Mutational analysis of a minibinder against a HIT domain-containing protein

The target was a HIT domain-containing protein from Alphaproteobacteria.

Target sequence: MIQSPNDFSLDPRLAGDTIPLGDFPLSRVLMMDECRYPWVILVPRRDRLIELTDLSEAETETLWGELRQTSAAIASLGTKLNVGALGNVVAQLHIHVIARTPGDPAWPGPVWGHSPRQPWPDAQARDARAAELRARLGLAAATK

Starting minibinder sequence: GFRVEYFIEDMTDRYGRKKRAVEVWVYDENGKKLGVFSMEVPPDASEEEIERLVREKAREELSR

Structure prediction before any mutation:
Amino acid sequence: MIQSPNDFSLDPRLAGDTIPLGDFPLSRVLMMDECRYPWVILVPRRDRLIELTDLSEAETETLWGELRQTSAAIASLGTKLNVGALGNVVAQLHIHVIARTPGDPAWPGPVWGHSPRQPWPDAQARDARAAELRARLGLAAATK
Amino acid sequence: GFRVEYFIEDMTDRYGRKKRAVEVWVYDENGKKLGVFSMEVPPDASEEEIERLVREKAREELSR
């Protein structure tokens, strides 16, 4: 368990484009509302994080474990993973894990800059994908 | 009607005092996302009290 003062607030732009999946010990876990690619985002729940080097050593070890867990959980939804932290638009530190498949719309390039995001047109289908990702990640649905 | 999902964050302010914040995600009855906001609640609030406060605030936000 990482213990430090924490005034974490999810950036509204990240919240606006995503559906929450749950929390790992360090990261808020989000699904990008994008129907063409299985796409998970980890957002470490610490104030003022911009770059990976802003994390303590202990936080870095925890984040790496969460990234490995996420990668393992979604790898079979494609044949290749893309993992990245960009931050040019939303500076809050967030790490993407995307399952890619030859022939997907952006292949072989990165998904960024290829075309506008395609949100799920049907909330039921979106939520079914979210539930599948939640299950793969070992994130229990929160009971109200 | 609307549905909410929320995440509770327990934290300590710079003076060592306990603080509880809640990040609230709001959806309509068809699952369309209506908004996301944060609010503070009493750090000793029960789950029932948190849900009541969250729903009250969501209702206010949707009435704007």
């Amino acid at each position: 368990m990482i213990q430090s003062p924490n005034d974490f607030s999810l950036d509204p732009r990240l919240a606006g484009d995503t559906i929450p999946l749950g929390d790992f010990p360090l990261s808020r876990v989000l699904m990008m509302d994008e129907c063409r690619y299985p796409w998970v985002i980890l957002v470490p729940r610490r104030d003022r994080l911009i770059e990976l080097t802003d994390l303590s050593e202990a936080e870095t070890e925890t984040l790496w474990g969460e990234l490995r867990q996420t990668s393992a959980a979604i790898a079979s939804l494609g044949t290749k993973l893309n993992v990245g932290a960009l931050g040019n638009v939303v500076a809050q530190l967030h790490i993407h894990v995307i399952a890619r498949t030859p022939g997907d719309p952006a292949w072989p390039g990165p998904v960024w800059g290829h075309s506008p995001r395609q949100p799920w047109p049907d909330a039921q289908a979106r939520d079914a994908r979210a539930a599948e990702l939640r299950a793969r990640l070992g994130l229990a649905a929160a009971t109200k | 009607g609307f549905r909410v999902e929320y995440f509770i964050e327990d934290m300590t302010d710079r003076y060592g005092r306990k603080k509880r914040a809640v990040e609230v995600w709001v959806y309509d009855e068809n699952g369309k996302k209506l908004g996301v906001f944060s609010m503070e609640v009493p750090p000793d609030a029960s789950e029932e009290e948190i849900e009541r406060l969250v729903r009250e605030k969501a209702r206010e936000e949707l009435s704007r």

All structures and changes in binding described here were predicted by computation, and none was measured.

1. The first candidate carried Glu9→Asp in the binder's first strand, where the glutamate formed salt bridges with target Arg28 and Arg45 but lay near the like-charged target Asp23. It ranked higher than the starting design and became the baseline. Aspartate kept the Arg28 bridge, lost that to Arg45 and remained near Asp23. The shorter acid may have paired with Arg28 at less cost in flexibility, although the contacts alone did not explain the gain.

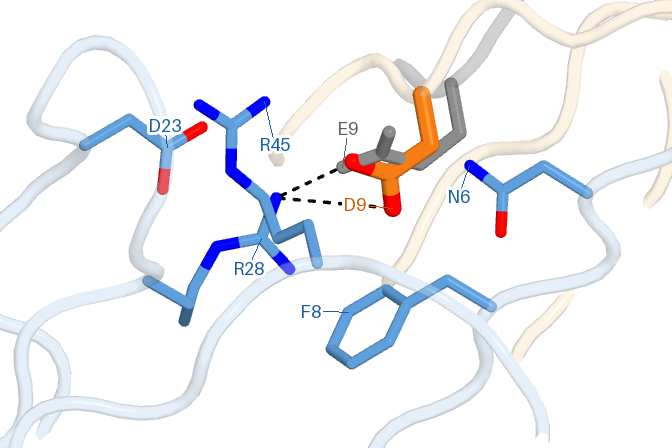
Glu9→Asp, with the old side chain in gray, the new one in orange and target residues, including Asp23, Arg28 and Arg45, in blue. Only one of the repeated predictions is pictured each time, with dashes for its possible hydrogen bonds; the text goes by what most predictions agree on, which may be fewer bonds.

2. Trp25→Leu in the second strand was combined with Gly35→Tyr in the third. The tryptophan lay against target Leu10, Ala15, Thr18, Pro20 and Leu30, whereas the glycine had no stable partner. This candidate ranked far lower than the baseline, and its position on the target could not be predicted reliably. Leucine probably covered too little of this largely nonpolar patch, though the tyrosine may also have contributed.

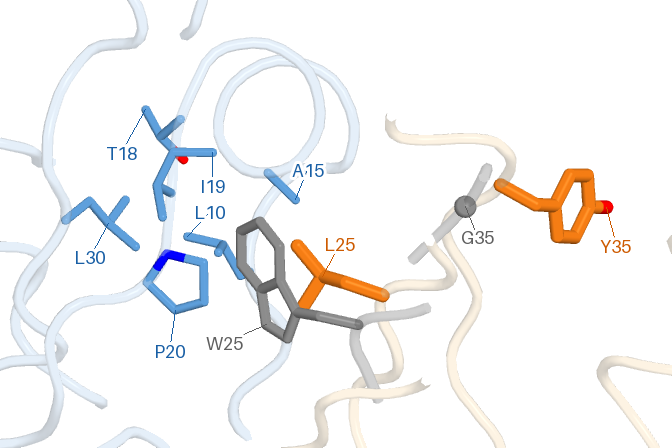
Trp25→Leu and Gly35→Tyr, with target Leu10, Ala15, Pro20 and Leu30.

3. Arg3→Lys and Asp9→Ser altered first-strand residues that formed salt bridges with target Asp127 and Arg28, respectively. Together they were predicted to be strongly deleterious. Lys3 made no lasting target contact, Ser9 only grazed Arg28, and binder Met11 lost its contact with target Asn6. The loss of charge pairing was the likely cause, but it could not be apportioned between the mutations.

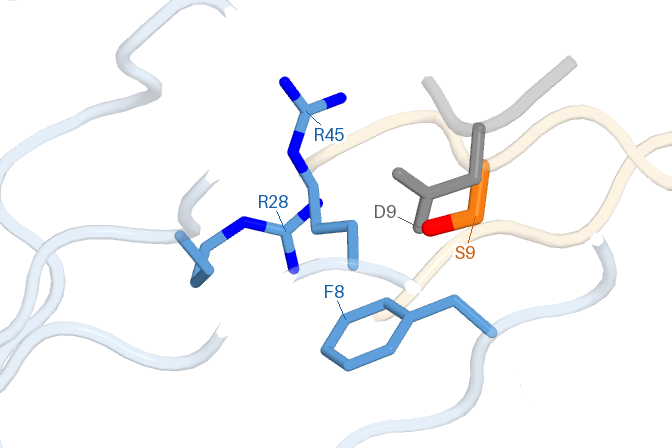
Asp9→Ser, with target Phe8, Arg28 and Arg45.

4. Val36→Trp replaced a third-strand residue that rested on target Ala15. The candidate was predicted to bind worse. The new ring reached target Pro12 as well as Ala15, and binder Glu23 and Trp25 gained hydrogen bonds to the target backbone, but Trp25 no longer packed against target Thr18. The added bulk may have shifted the neighbouring interface enough to outweigh the new contacts.

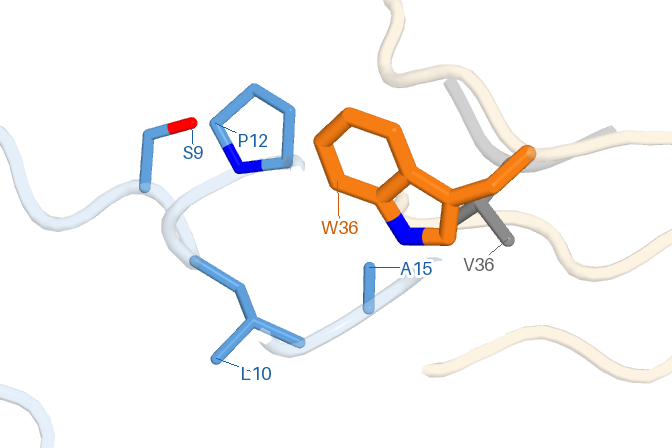
Val36→Trp, with target Leu10, Pro12 and Ala15.

5. Asp9→Tyr exchanged the acid that paired with target Arg28, close to target Asp23, for an aromatic residue. The result was expected to be a much weaker binder, and no dependable model of the complex emerged. Any relief of repulsion from Asp23 was presumably outweighed by the missing salt bridge or the difficulty of accommodating a ring.

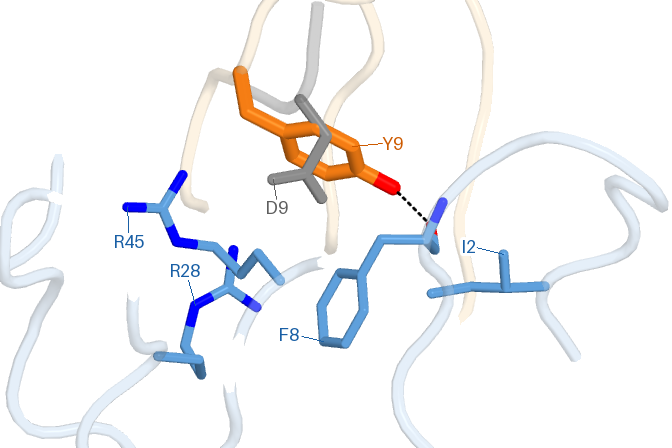
Asp9→Tyr, with target Phe8, Arg28 and Arg45.

6. Trp25→Phe placed a smaller aromatic residue where tryptophan had spanned target Leu10, Ala15, Thr18, Pro20 and Leu30. The mutation was predicted to be very harmful. Phenylalanine reached only Ala15 and Pro20, while binder Met11 and Lys33 lost packing against target Asn6 and Gly16, respectively. Gains elsewhere, including a salt bridge from binder Asp9 to target Arg45, did not compensate, suggesting that the patch needed the full breadth of the indole ring.

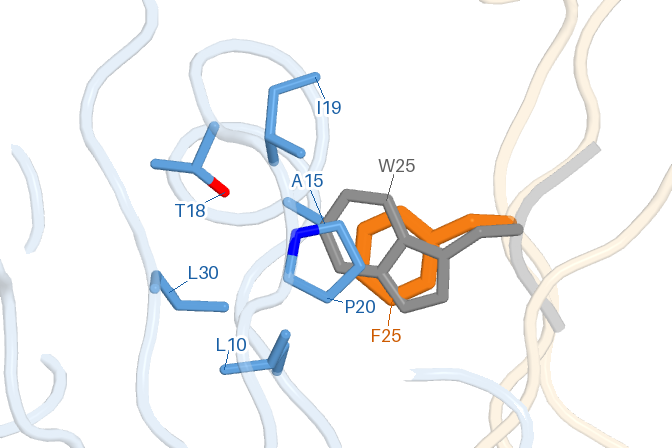
Trp25→Phe, with target Leu10, Ala15, Thr18, Pro20 and Leu30.

7. The next candidate combined Phe7→Ile with Trp25→Phe. Phe7, in the first strand, contacted target Pro20, Gly22, Arg28 and Ala142, and Trp25 covered the adjoining nonpolar patch. The pair ranked far lower and yielded no reliable binding arrangement. Since Trp25→Phe alone had carried a large penalty, little could be inferred about isoleucine.

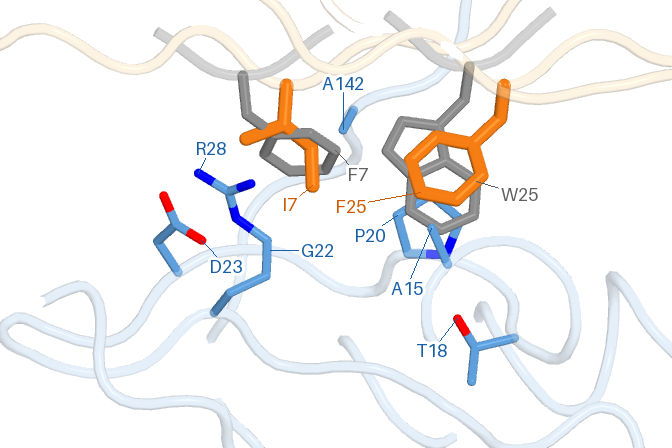
Trp25→Phe and Phe7→Ile, with target Ala15, Pro20, Gly22 and Arg28.

8. Val36→Leu lengthened the binder side chain lying against target Ala15. This candidate was predicted to bind much worse. Leucine still touched Ala15, and the only loss was the packing of binder Lys33 against target Gly16, which hardly explained so large an effect. As with tryptophan, the site may have disfavored a larger residue lacking valine's strand-favoring β-branch.

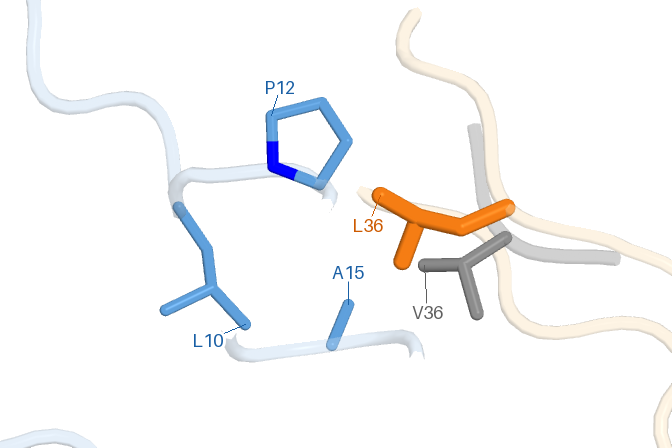
Val36→Leu, with target Leu10, Pro12 and Ala15.

9. Asp9→Gln was paired with Tyr27→Asp. Asp9 formed the salt bridge to target Arg28, while Tyr27, in the second strand, lightly touched target Ile19, Pro20 and Arg126. The combination was predicted to be highly deleterious. Gln9 lay against target Phe8 instead, Asp27 merely brushed Arg126, binder Lys19 lost its salt bridge with target Asp7, and binder Phe7 parted from target Ala142. Either neutralizing position 9 or placing a charge beside nonpolar residues could have been responsible.

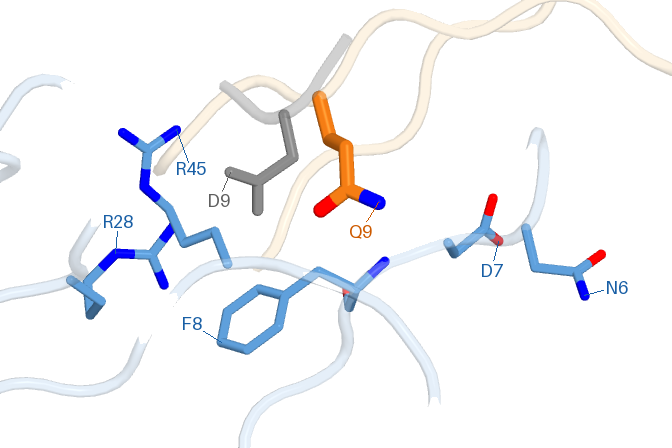
Asp9→Gln, with target Asp7, Phe8 and Arg28.

10. Phe7→Val changed the residue touching target Pro20, Gly22, Arg28 and Ala142, and Asp9→Glu restored the original partner of Arg28. The candidate ranked far below the baseline and could not be placed on the target with confidence. Glutamate had already ranked below aspartate, and valine may have added to the penalty by underfilling the phenylalanine site.

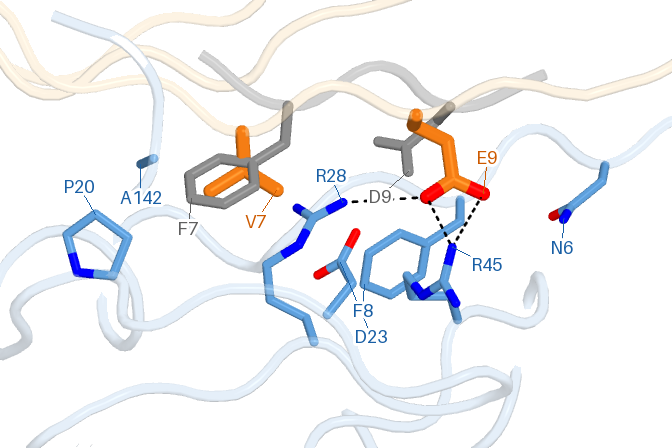
Phe7→Val and Asp9→Glu, with target Pro20, Asp23, Arg28 and Arg45.

11. Tyr6→Phe and Lys19→Arg were introduced together. In the first strand, Tyr6 packed against target Thr143 and shared a backbone hydrogen bond with it; in the second, Lys19 formed a salt bridge with target Asp7. The pair was predicted to be roughly neutral and was not kept. Phe6 retained the packing without the hydrogen bond, and Arg19 scarcely reached Asp7. Those polar interactions may have contributed little, unless opposing effects cancelled.

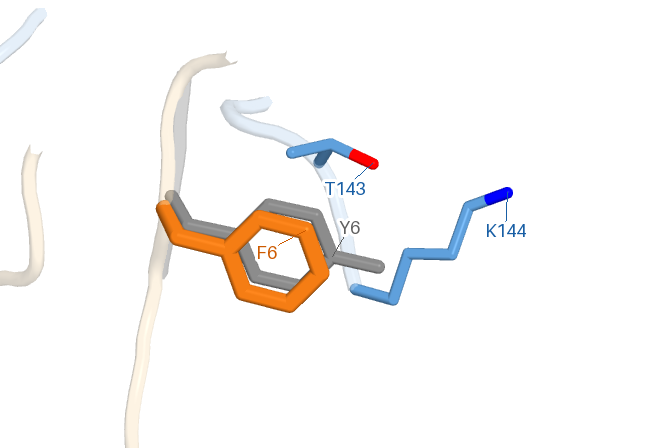
Tyr6→Phe, with target Thr143 and Lys144.

12. Asp9→Ser and Trp25→Phe altered both the binder's partner for target Arg28 and the ring covering the patch around target Leu10 and Pro20. A much weaker binder was expected, and the bound arrangement was uncertain. Trp25→Phe could have accounted for this alone, and serine evidently did not rescue it.

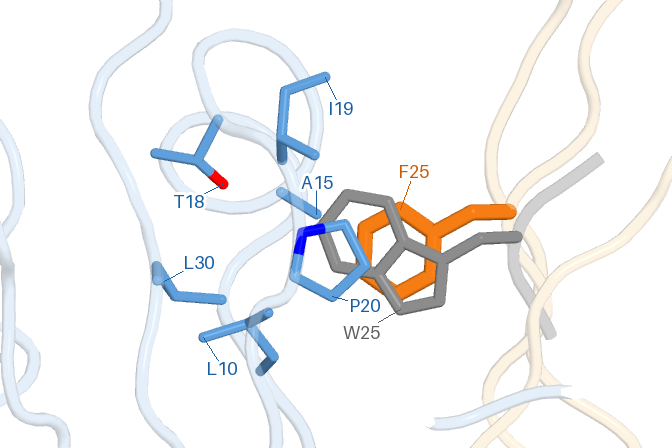
Trp25→Phe, with target Leu10, Ala15, Pro20 and Leu30.

13. Trp25→Leu was next made alone, replacing the ring that contacted target Leu10, Ala15, Thr18, Pro20 and Leu30. It was predicted to be severely harmful and gave no trustworthy complex. The penalty therefore did not require Gly35→Tyr. Together with the phenylalanine result, this implied that hydrophobicity was insufficient without tryptophan's size and shape.

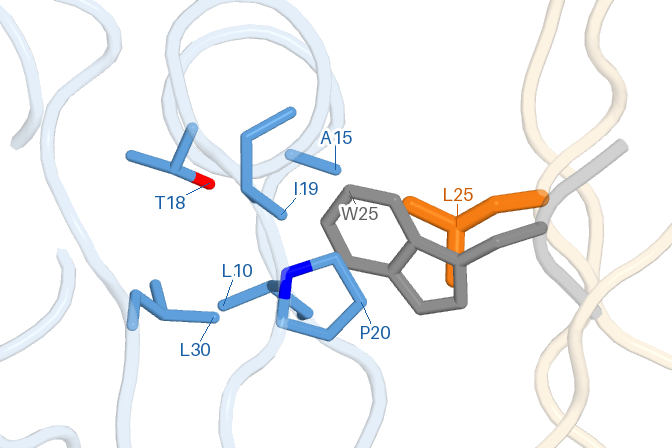
Trp25→Leu, with target Leu10, Ala15, Thr18, Pro20 and Leu30.

14. Phe7→Ala substituted a methyl group for the side chain contacting target Pro20, Gly22, Arg28 and Ala142. The candidate ranked lower. Alanine touched only Arg28, binder Glu23 lost its salt bridge to that residue, and binder Trp25 lost its packing against target Thr18. Binder Glu5, however, reached Pro20 and paired with target Arg134, which may have partly offset the missing ring.

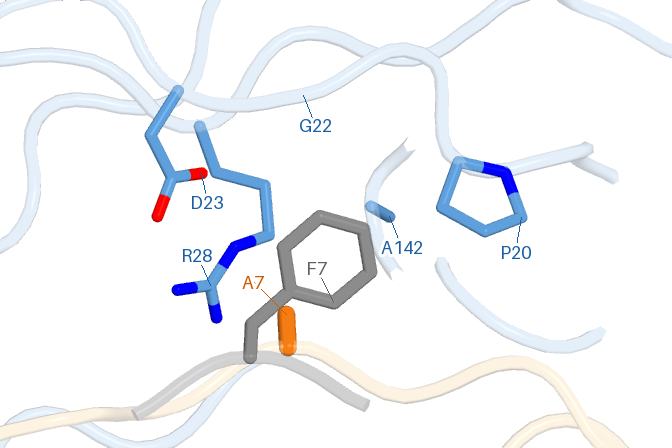
Phe7→Ala, with target Pro20, Gly22, Arg28 and Ala142.

15. Thr12→Val was combined with Val36→Thr. Thr12, in the first strand, made only glancing contact with target Ser4, Pro5 and Asn6, while Val36 rested on target Ala15. This candidate was predicted to bind better and became the baseline. Val12 formed a backbone-to-backbone hydrogen bond with Asn6, and Thr36 stayed on Ala15. Binder Glu23 and Trp25 gained hydrogen bonds to the backbone of target Leu10 and Ala15, respectively, although Trp25 lost its packing against target Thr18. Valine may have steadied the strand while threonine preserved a compact, β-branched shape, but neither was tested alone.

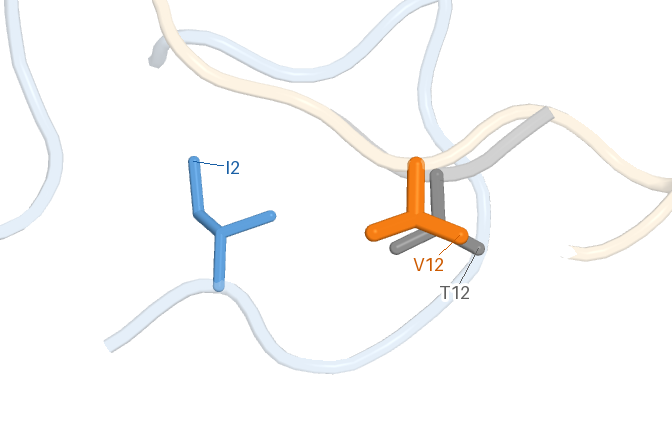
Thr12→Val, with target Ile2.

16. Val4→Gly accompanied Lys19→Arg. Val4, in the first strand, skimmed target Thr143 and Lys144, and Lys19 paired with target Asp7. The mutations were predicted to be strongly deleterious. Both positions kept their contacts, and although binder Met11 parted from target Phe8, the interface offered little explanation. Because Lys19→Arg had appeared in a neutral pair, destabilization of the strand by glycine was a plausible but unproven cause.

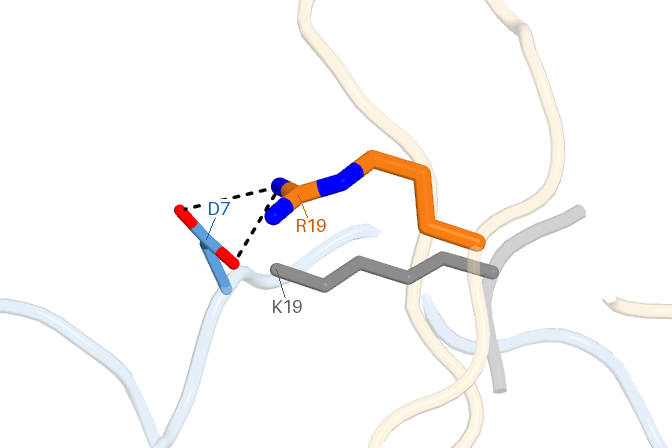
Lys19→Arg, with target Asp7.

17. Asn30→Met and Lys33→Tyr changed the loop between the binder's second and third strands. Asn30 lay at the margin of target Ala123, whereas Lys33 donated hydrogen bonds to the backbone of target Ala15, Gly16 and Thr18 and packed against Gly16. The candidate ranked far lower, with no well-defined binding mode. Tyrosine probably could not replace an ammonium group nestled among backbone carbonyls, though an effect of methionine was not excluded.

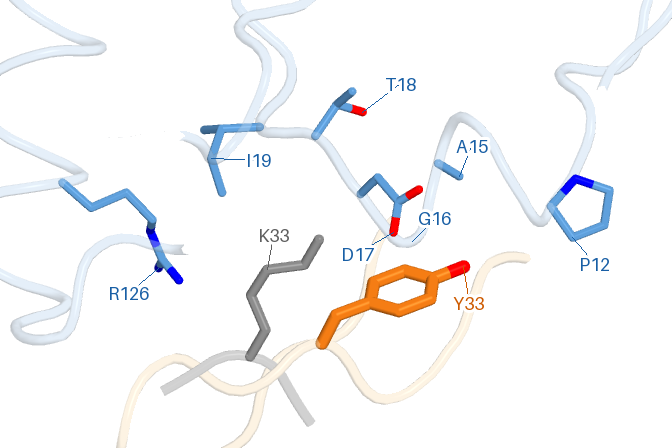
Lys33→Tyr, with target Ala15, Gly16 and Thr18.

18. Phe7→Leu was paired with Glu51→Lys. In this baseline Phe7 contacted target Pro20, Gly22, Asp23, Arg28 and Ala142, while Glu51, in the binder's helix, only grazed target Lys144. The pair was predicted to be beneficial and was retained. Leucine kept the contacts of phenylalanine except that with Asp23, Lys51 remained peripheral, and binder Glu5 gained a salt bridge with target Arg134. Leucine may have filled the site without crowding Asp23, but the charge reversal in the helix could also have mattered.

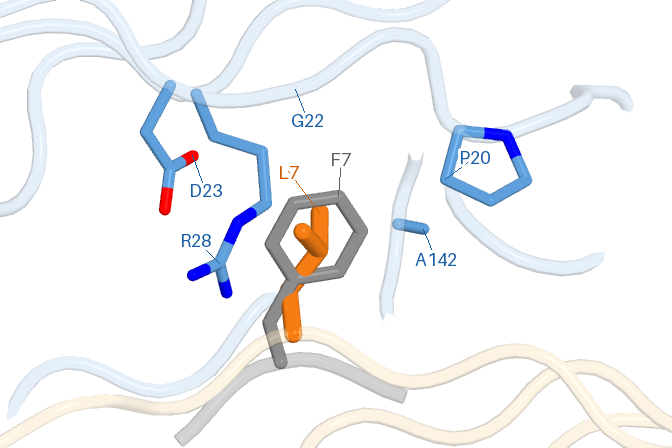
Phe7→Leu, with target Pro20, Gly22, Asp23, Arg28 and Ala142.

This last candidate was the best overall and ranked far higher than the starting design. It carried Phe7→Leu, Glu9→Asp, Thr12→Val, Val36→Thr and Glu51→Lys, and its interface was predicted with confidence.

Final minibinder sequence: GFRVEYLIDDMVDRYGRKKRAVEVWVYDENGKKLGTFSMEVPPDASEEEIKRLVREKAREELSR

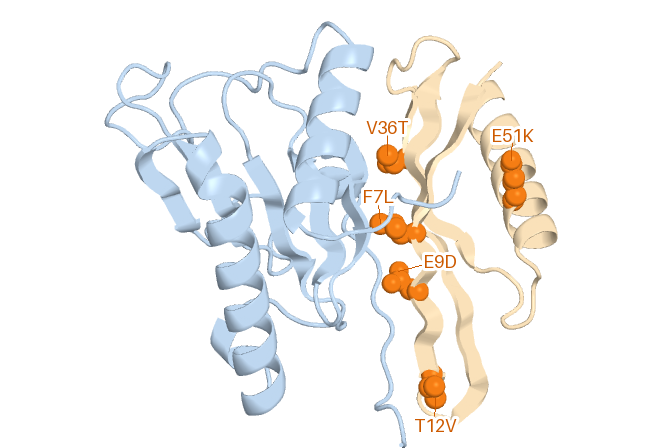
The final complex, with the target in pale blue, the binder in pale orange and side chains that differ from the start as orange spheres.

The predictions favored a binder built around Trp25, which covered target Leu10, Ala15, Pro20 and Leu30 and hydrogen-bonded to the nearby backbone. They also favored a substantial nonpolar side chain, leucine or phenylalanine, at binder position 7, a short acid at position 9 facing target Arg28, and a small β-branched residue at position 36 against target Ala15. Polar contacts surrounded this core in the best design, although their separate contributions were not isolated. Binder Val12, Glu23 and Lys33 bonded to the target backbone, and binder Arg3, Glu5 and Lys19 paired with target Asp127, Arg134 and Asp7, respectively.

The predictions disfavored a smaller residue at binder position 25, alanine at 7, tyrosine at 9 and larger side chains at 36. On the weaker evidence of paired mutations, they also argued against other uncharged residues at position 9, glycine within the first strand and an aromatic replacement for Lys33.